Client: The target is a cyanovirin-N domain-containing protein from an unclassified Pseudogymnoascus: MHFTGTALSLLLALPLPLANPCASGEIGIGYTVFTSIGTGPGGPGPTHVDSTIFADNCDTLDNAADRSNFCTASWSDGYGASCYENDALSVLVPGQLYFPCYKPSGNGLCGNFLFGHAQVFFCCQKLG

My starting nanobody is: QVQLVESGGGSVQAGGSLRLSCAASGSISSFFLLAWFRQAPGKGREGVAVIVGKTLYADAVKGRFTISQDNAKNTLYLQMNSLKPEDTAMYYCAASRVDPRDGRLSLRDLMDYWGQGTQVTVSS

Predicted structure:
Amino acid sequence: MHFTGTALSLLLALPLPLANPCASGEIGIGYTVFTSIGTGPGGPGPTHVDSTIFADNCDTLDNAADRSNFCTASWSDGYGASCYENDALSVLVPGQLYFPCYKPSGNGLCGNFLFGHAQVFFCCQKLG
Amino acid sequence: QVQLVESGGGSVQAGGSLRLSCAASGSISSFFLLAWFRQAPGKGREGVAVIVGKTLYADAVKGRFTISQDNAKNTLYLQMNSLKPEDTAMYYCAASRVDPRDGRLSLRDLMDYWGQGTQVTVSS
């Protein structure tokens, strides 16, 4: 008993541009939240929260599975975050430190999809 | 009003060292941010080292430059080792009382106080 159908029309009905929370050349840090899609016994699966480092176009640069705190997440080699009072202070990607970090003025959405969303909590500027 | 005055600039050969000093007319322990910037001819002013509870460095200077402060002397330092011709620039100290979590966008725009700058020239 698997999901079958042509419900892909929902993706084509999104008229709103997905506003990038961070300016060009910045990176974001926050979370990707999603629930597994399922019609099996017990209904939808559990909600997952991953810590995520985003490019300025909302592409995922790195992801730490099942980590709901990016200040303590275990990032891939060359990635990292430093925090001050649980807020992002700086973010490392391979070969580049980003500082300072700031809260985006909007809601920080990097995507909203049927069973989840991606959300930037801080945008970080290139140091140097 | 706080004044910042840089000293210690000059000319050195590549591979040499310099130590920059930034004397403050008031307590530097009251600032949330202390930083060194540099500006090469024809380029924008860029941050190279920051103190904000911890030390942060631009990738171009990491492992070669060290920022430090002496609160008793109200002085900020930049120790520059293994200097390269591309380090040639006017160097500025800067300070801010603003918490960067306040939604401010750039490190440069966060700075409340600037020194006049000191020239560093590295010859090959």

Where does it sit?

Consultant: Against the target's strands, with CDR2 covering target L89, L97 and F99, and CDR3 reaching target P100 and Q125. Numbering is sequential along each chain, not an antibody scheme. Every structure and effect on binding here is a computational prediction, not a measurement.

Client: What's the verdict on the binder swaps F32L, Y57F and L105G?

Consultant: Predicted detrimental, so the start remains the current lead. Originally, F32 in CDR1 lies against target Y84, Y57 in CDR2 grazes target L97 and L127, and the backbone of L105 in CDR3 hydrogen-bonds to target Q125. The mutant has no reliable placement, so I can't apportion blame.

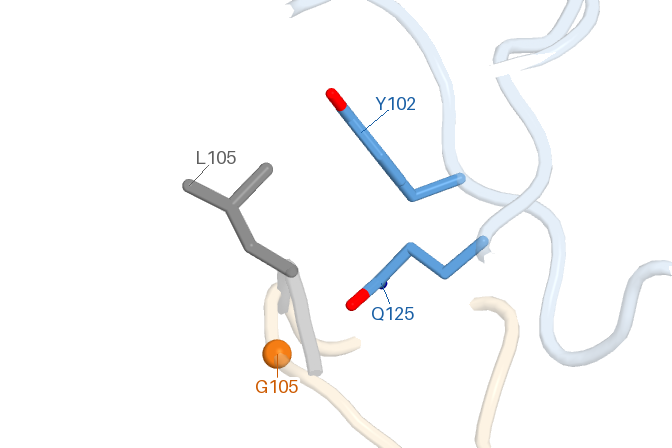
L105G near target Y102 and Q125, with the old side chain gray, the new one orange and target residues blue. Throughout, dashed lines are the polar contacts of just the one model drawn; the text goes by what most predictions agree on, which may be fewer bonds.

Client: Would it bind better or worse after V98R, D99N and G103S, in CDR3?

Consultant: Better, by prediction, making this the current lead. Position 98 has no stable contact either way, N99 now brushes target Y84, and position 103 still skims target Y102. Binder R101 stops packing against target Y84. These contacts don't explain the gain.

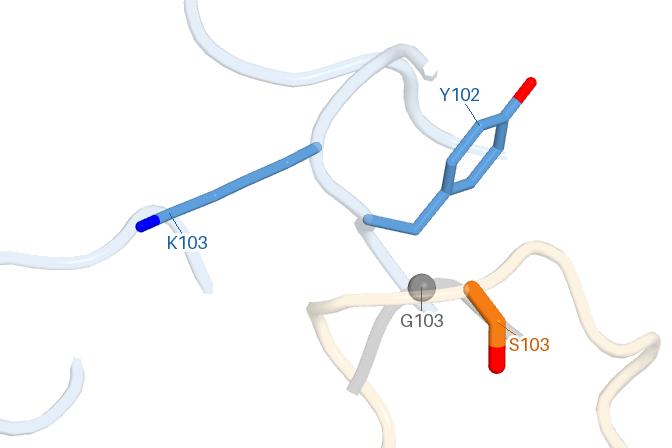
G103S beside target Y102 and K103.

Client: How would you tag F32N with P100Y: better, worse or tie?

Consultant: A predicted tie, so neither is kept. The binder's proline only grazes target Y102, whereas tyrosine rests on target L89, F99 and P100. But N32 gives up the aromatic contact with target Y84, and binder R104 loses its salt bridge to target E26. Gains and losses may cancel.

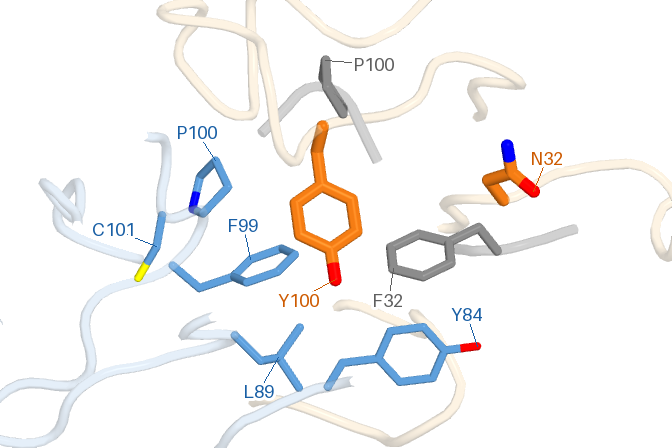
P100Y and F32N near target Y84, L89, F99 and P100.

Client: Your verdict on R98V and S103G?

Consultant: Strongly detrimental in the prediction, so both are dropped. These reversions suggest that R98, S103 or both matter alongside N99. Position 98 still has no stable contact, and G103 only brushes target Y102 and K103. The effect could be on loop shape, since glycine adds flexibility.

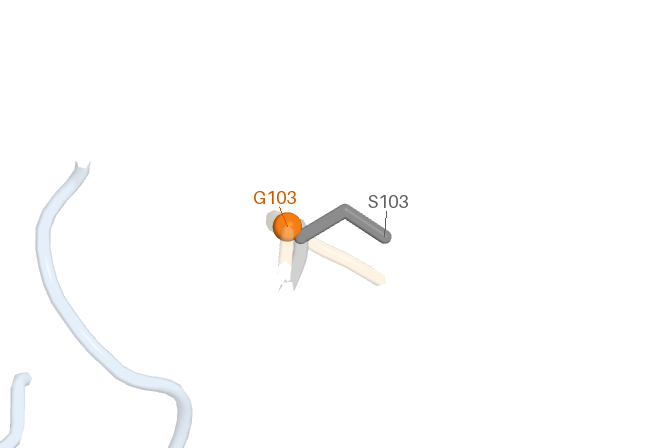
S103G, with no target residue near enough to draw.

Client: Better or worse with A58I and D59T, in CDR2?

Consultant: Worse, the model suggests, and the current lead stays. Position 58 trades target L127 for L97 and F99, while T59 loses aspartate's light touch on target G95, Q96 and L97. Binder L33 leaves target F99, and binder L56 leaves target L97. The larger isoleucine may displace its neighbours.

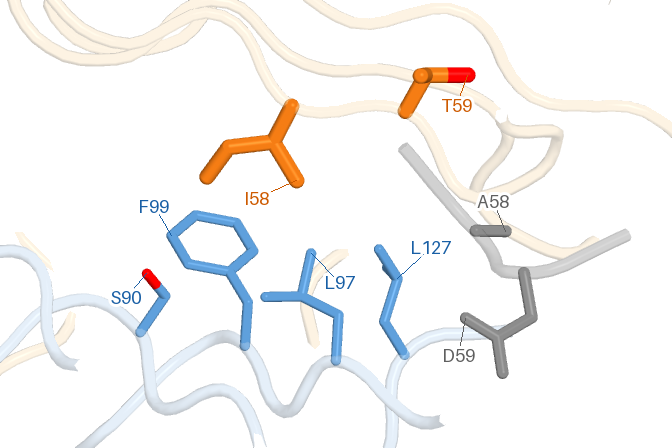
A58I and D59T near target L97, F99 and L127, with the old binder overlaid on the new pose.

Client: Which tag fits V50L with Y57L?

Consultant: Worse, as computed, so we keep neither. L50 in CDR2 retains valine's contact with target F99 and adds target L127. Position 57 still only skims target L97 and L127. Nothing in those contacts accounts for the decline.

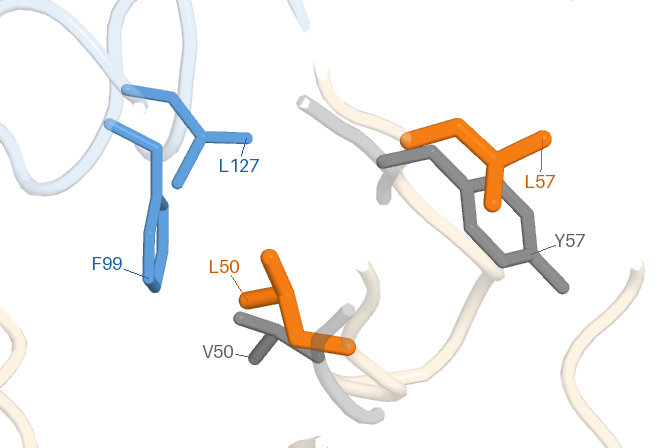
V50L and Y57L near target F99 and L127.

Client: What's the call on F32Y and L56T?

Consultant: Predicted to be very detrimental, and not carried forward. In the current lead, F32 meets target Y84 and L56 covers target L97 and F99. Both swaps bring a hydroxyl to hydrophobic contacts, which may be costly, but the mutant has no dependable pose to show that.

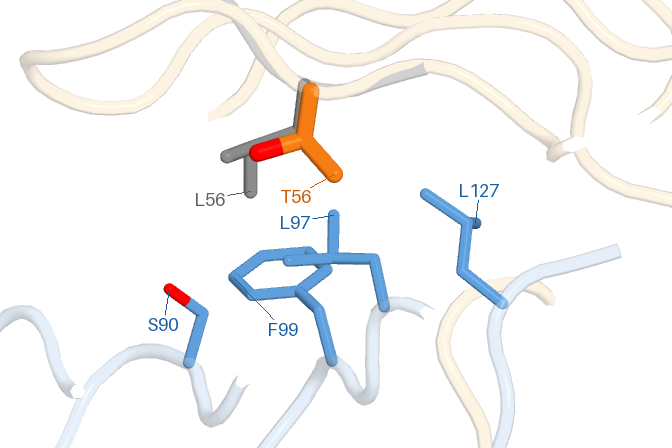
L56T near target S90, L97, F99 and L127, with the mutant overlaid on the earlier pose.

Client: Would K54I and L105I help or hurt?

Consultant: They're expected to help greatly, and this becomes the current lead. In CDR2, lysine's hydrogen bond to target S82 gives way to isoleucine packing against target L89. I105 preserves the backbone bond to target Q125. Binder V50 also reaches target L127, though binder R104 loses a hydrogen bond to target Y102. Burying L89 under a hydrophobic side chain is a plausible cause, but neither swap is isolated.

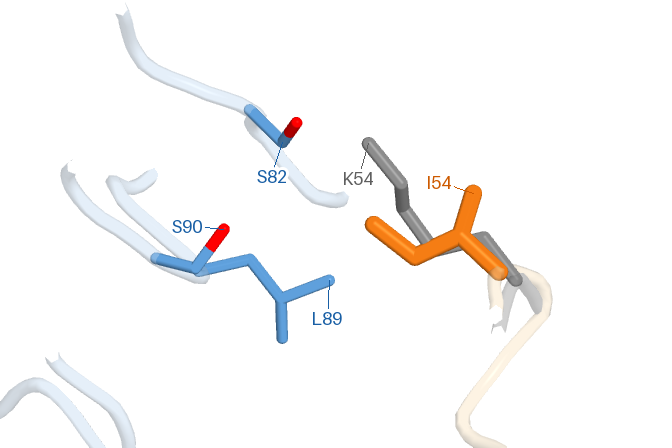
K54I beside target S82, L89 and S90.

Client: Better, worse or tie for V52S with S103G?

Consultant: Far worse, by prediction, so both go. V52 in CDR2 spans target L89 and F99, whereas the small, polar serine holds neither. Binder V50 and A58 also lose target L127. Lost hydrophobic cover probably hurts, but S103G, again only brushing target Y102 and K103, may contribute.

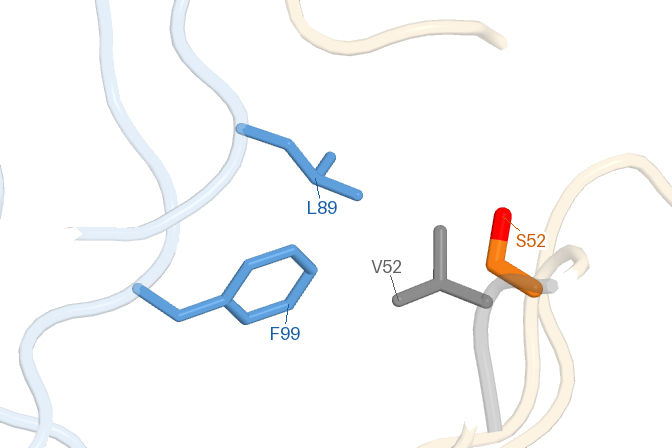
V52S near target L89 and F99.

Client: And the verdict on V50E and L56H?

Consultant: Severely detrimental, as modelled, and the current lead stands. V50 lies against target F99 and L127, and L56 against target S90, L97 and F99. The mutant can't be placed with confidence. Charged or polar groups presumably suit this greasy patch poorly.

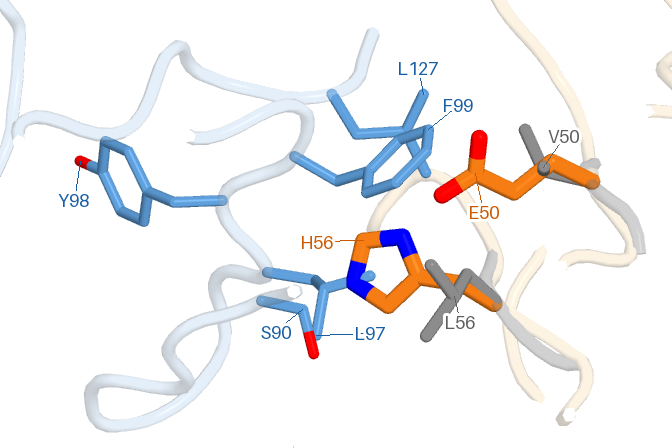
L56H and V50E near target L97, F99 and L127, with the mutant overlaid on the earlier pose.

Client: Does binding improve or decline with A58W, S106Y and L107Y?

Consultant: It's predicted to decline sharply, so none is kept. W58 adds target F99 to alanine's L127 contact, and Y107 in CDR3 adds target L127 to leucine's F99 contact. Y106, like serine, only grazes the target around Q125. Meanwhile, binder V50, V52 and L56 lose target L127, F99 and L97, respectively. The rings seem to crowd out existing packing.

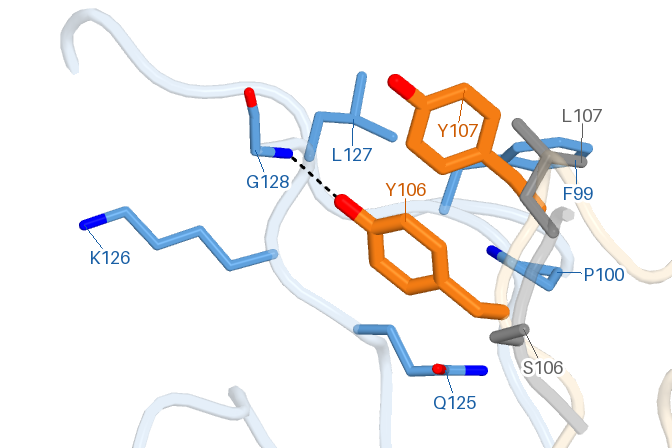
L107Y and S106Y near target F99, Q125, L127 and G128.

Client: Your tag for N99R, I105L and L110Y, in CDR3?

Consultant: Much worse, computationally, so we stay with the current lead. There, N99 brushes target Y84, I105 bonds through its backbone to target Q125, and L110 has no stable contact. With no trustworthy pose for the mutant, the cause is unclear.

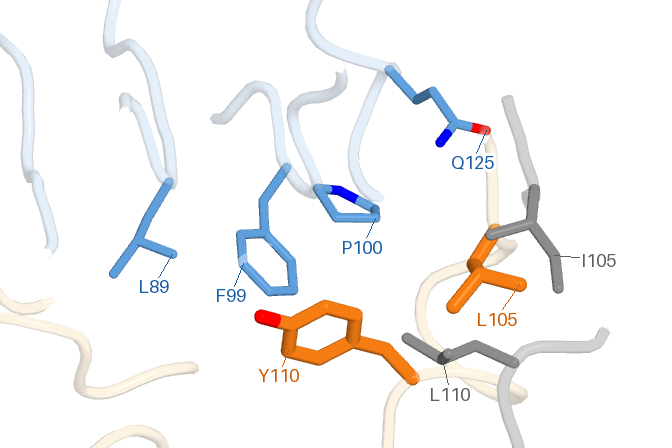
I105L and L110Y near target F99, P100 and Q125.

Client: How do you judge L33I and P100E?

Consultant: Predicted beneficial, giving us a new current lead. In CDR1, I33 touches target F99 more lightly than leucine does, and binder position 100 skims target C101 either way. Elsewhere, binder R101 exchanges a salt bridge with target D87 for a hydrogen bond to target A88's backbone, and binder L110 settles against target P100. The benefit may come indirectly, from CDR3 resettling.

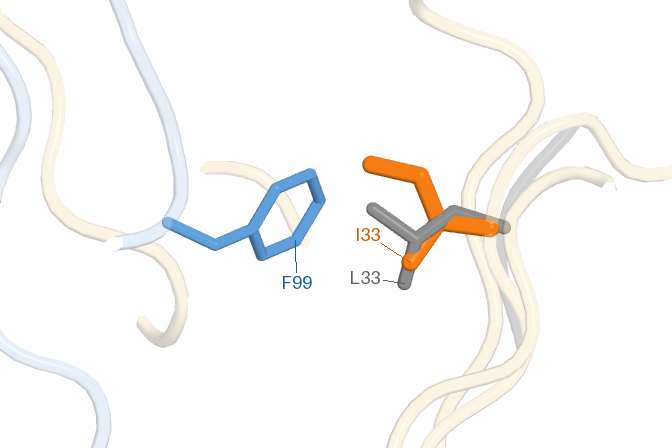
L33I beside target F99.

Client: Better or worse after I54T, I105L and D112Q?

Consultant: Worse, the prediction says, so all are dropped. T54 loses isoleucine's packing against target L89. L105 keeps the backbone bond to target Q125, and position 112 in CDR3 has no stable contact either way. This fits a hydrophobic preference at 54 without proving it.

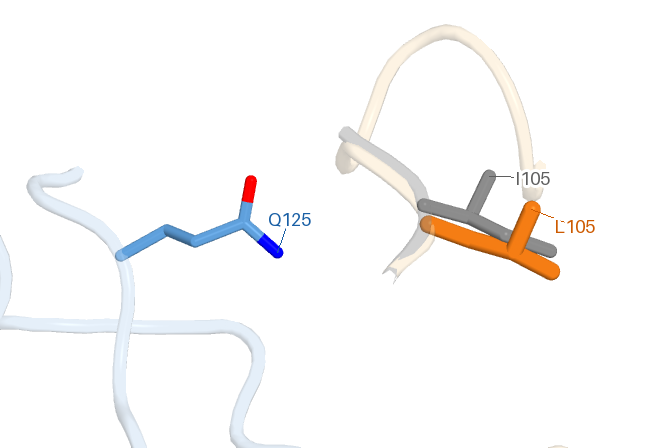
I105L beside target Q125.

Client: How would you tag V50W, V52F and A58K?

Consultant: Far worse, as predicted, leaving the current lead unchanged. W50 retains target F99 and L127, but F52 shifts from target F99 to Y84 while keeping L89. K58 only grazes target L127 and G128, where alanine sits against L127. Binder L56 loses target S90, and binder L110 loses target P100. The added bulk probably disturbs the fit.

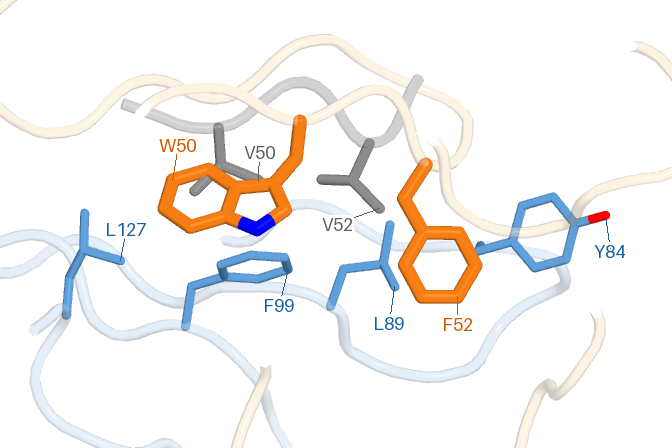
V52F and V50W near target Y84, L89, F99 and L127.

Client: Which design is best overall?

Consultant: The one carrying L33I, K54I, V98R, D99N, P100E, G103S and L105I. It has a confidently modelled interface and is predicted to bind far better than the start: QVQLVESGGGSVQAGGSLRLSCAASGSISSFFILAWFRQAPGKGREGVAVIVGITLYADAVKGRFTISQDNAKNTLYLQMNSLKPEDTAMYYCAASRRNERDSRISLRDLMDYWGQGTQVTVSS

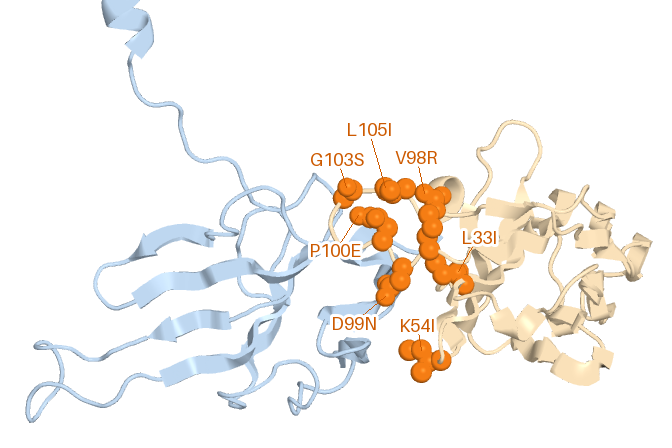
The final complex, with the target pale blue, the binder pale orange and side chains differing from the start as orange spheres.

Client: So what does this target want from a binder?

Consultant: The predictions favor compact, nonpolar side chains over target L89, L97, F99, P100 and L127. The binder supplies V50, V52, I54, L56 and A58 from CDR2, and L107 and L110 from CDR3, while F32 lays a ring against target Y84.

Around that core, they favor polar CDR3 contacts: binder R101 with the backbone of target A88 and K103, salt bridges from binder D102 to target K103 and binder R104 to target E26, and binder I105's backbone bond to target Q125. Keep binder R98 and S103 too, despite their scant contact.

Avoid polar or charged replacements in the CDR2 core, and extra bulk at binder 50, 52 and 58. These preferences are inferred from grouped swaps, and real binding remains unknown.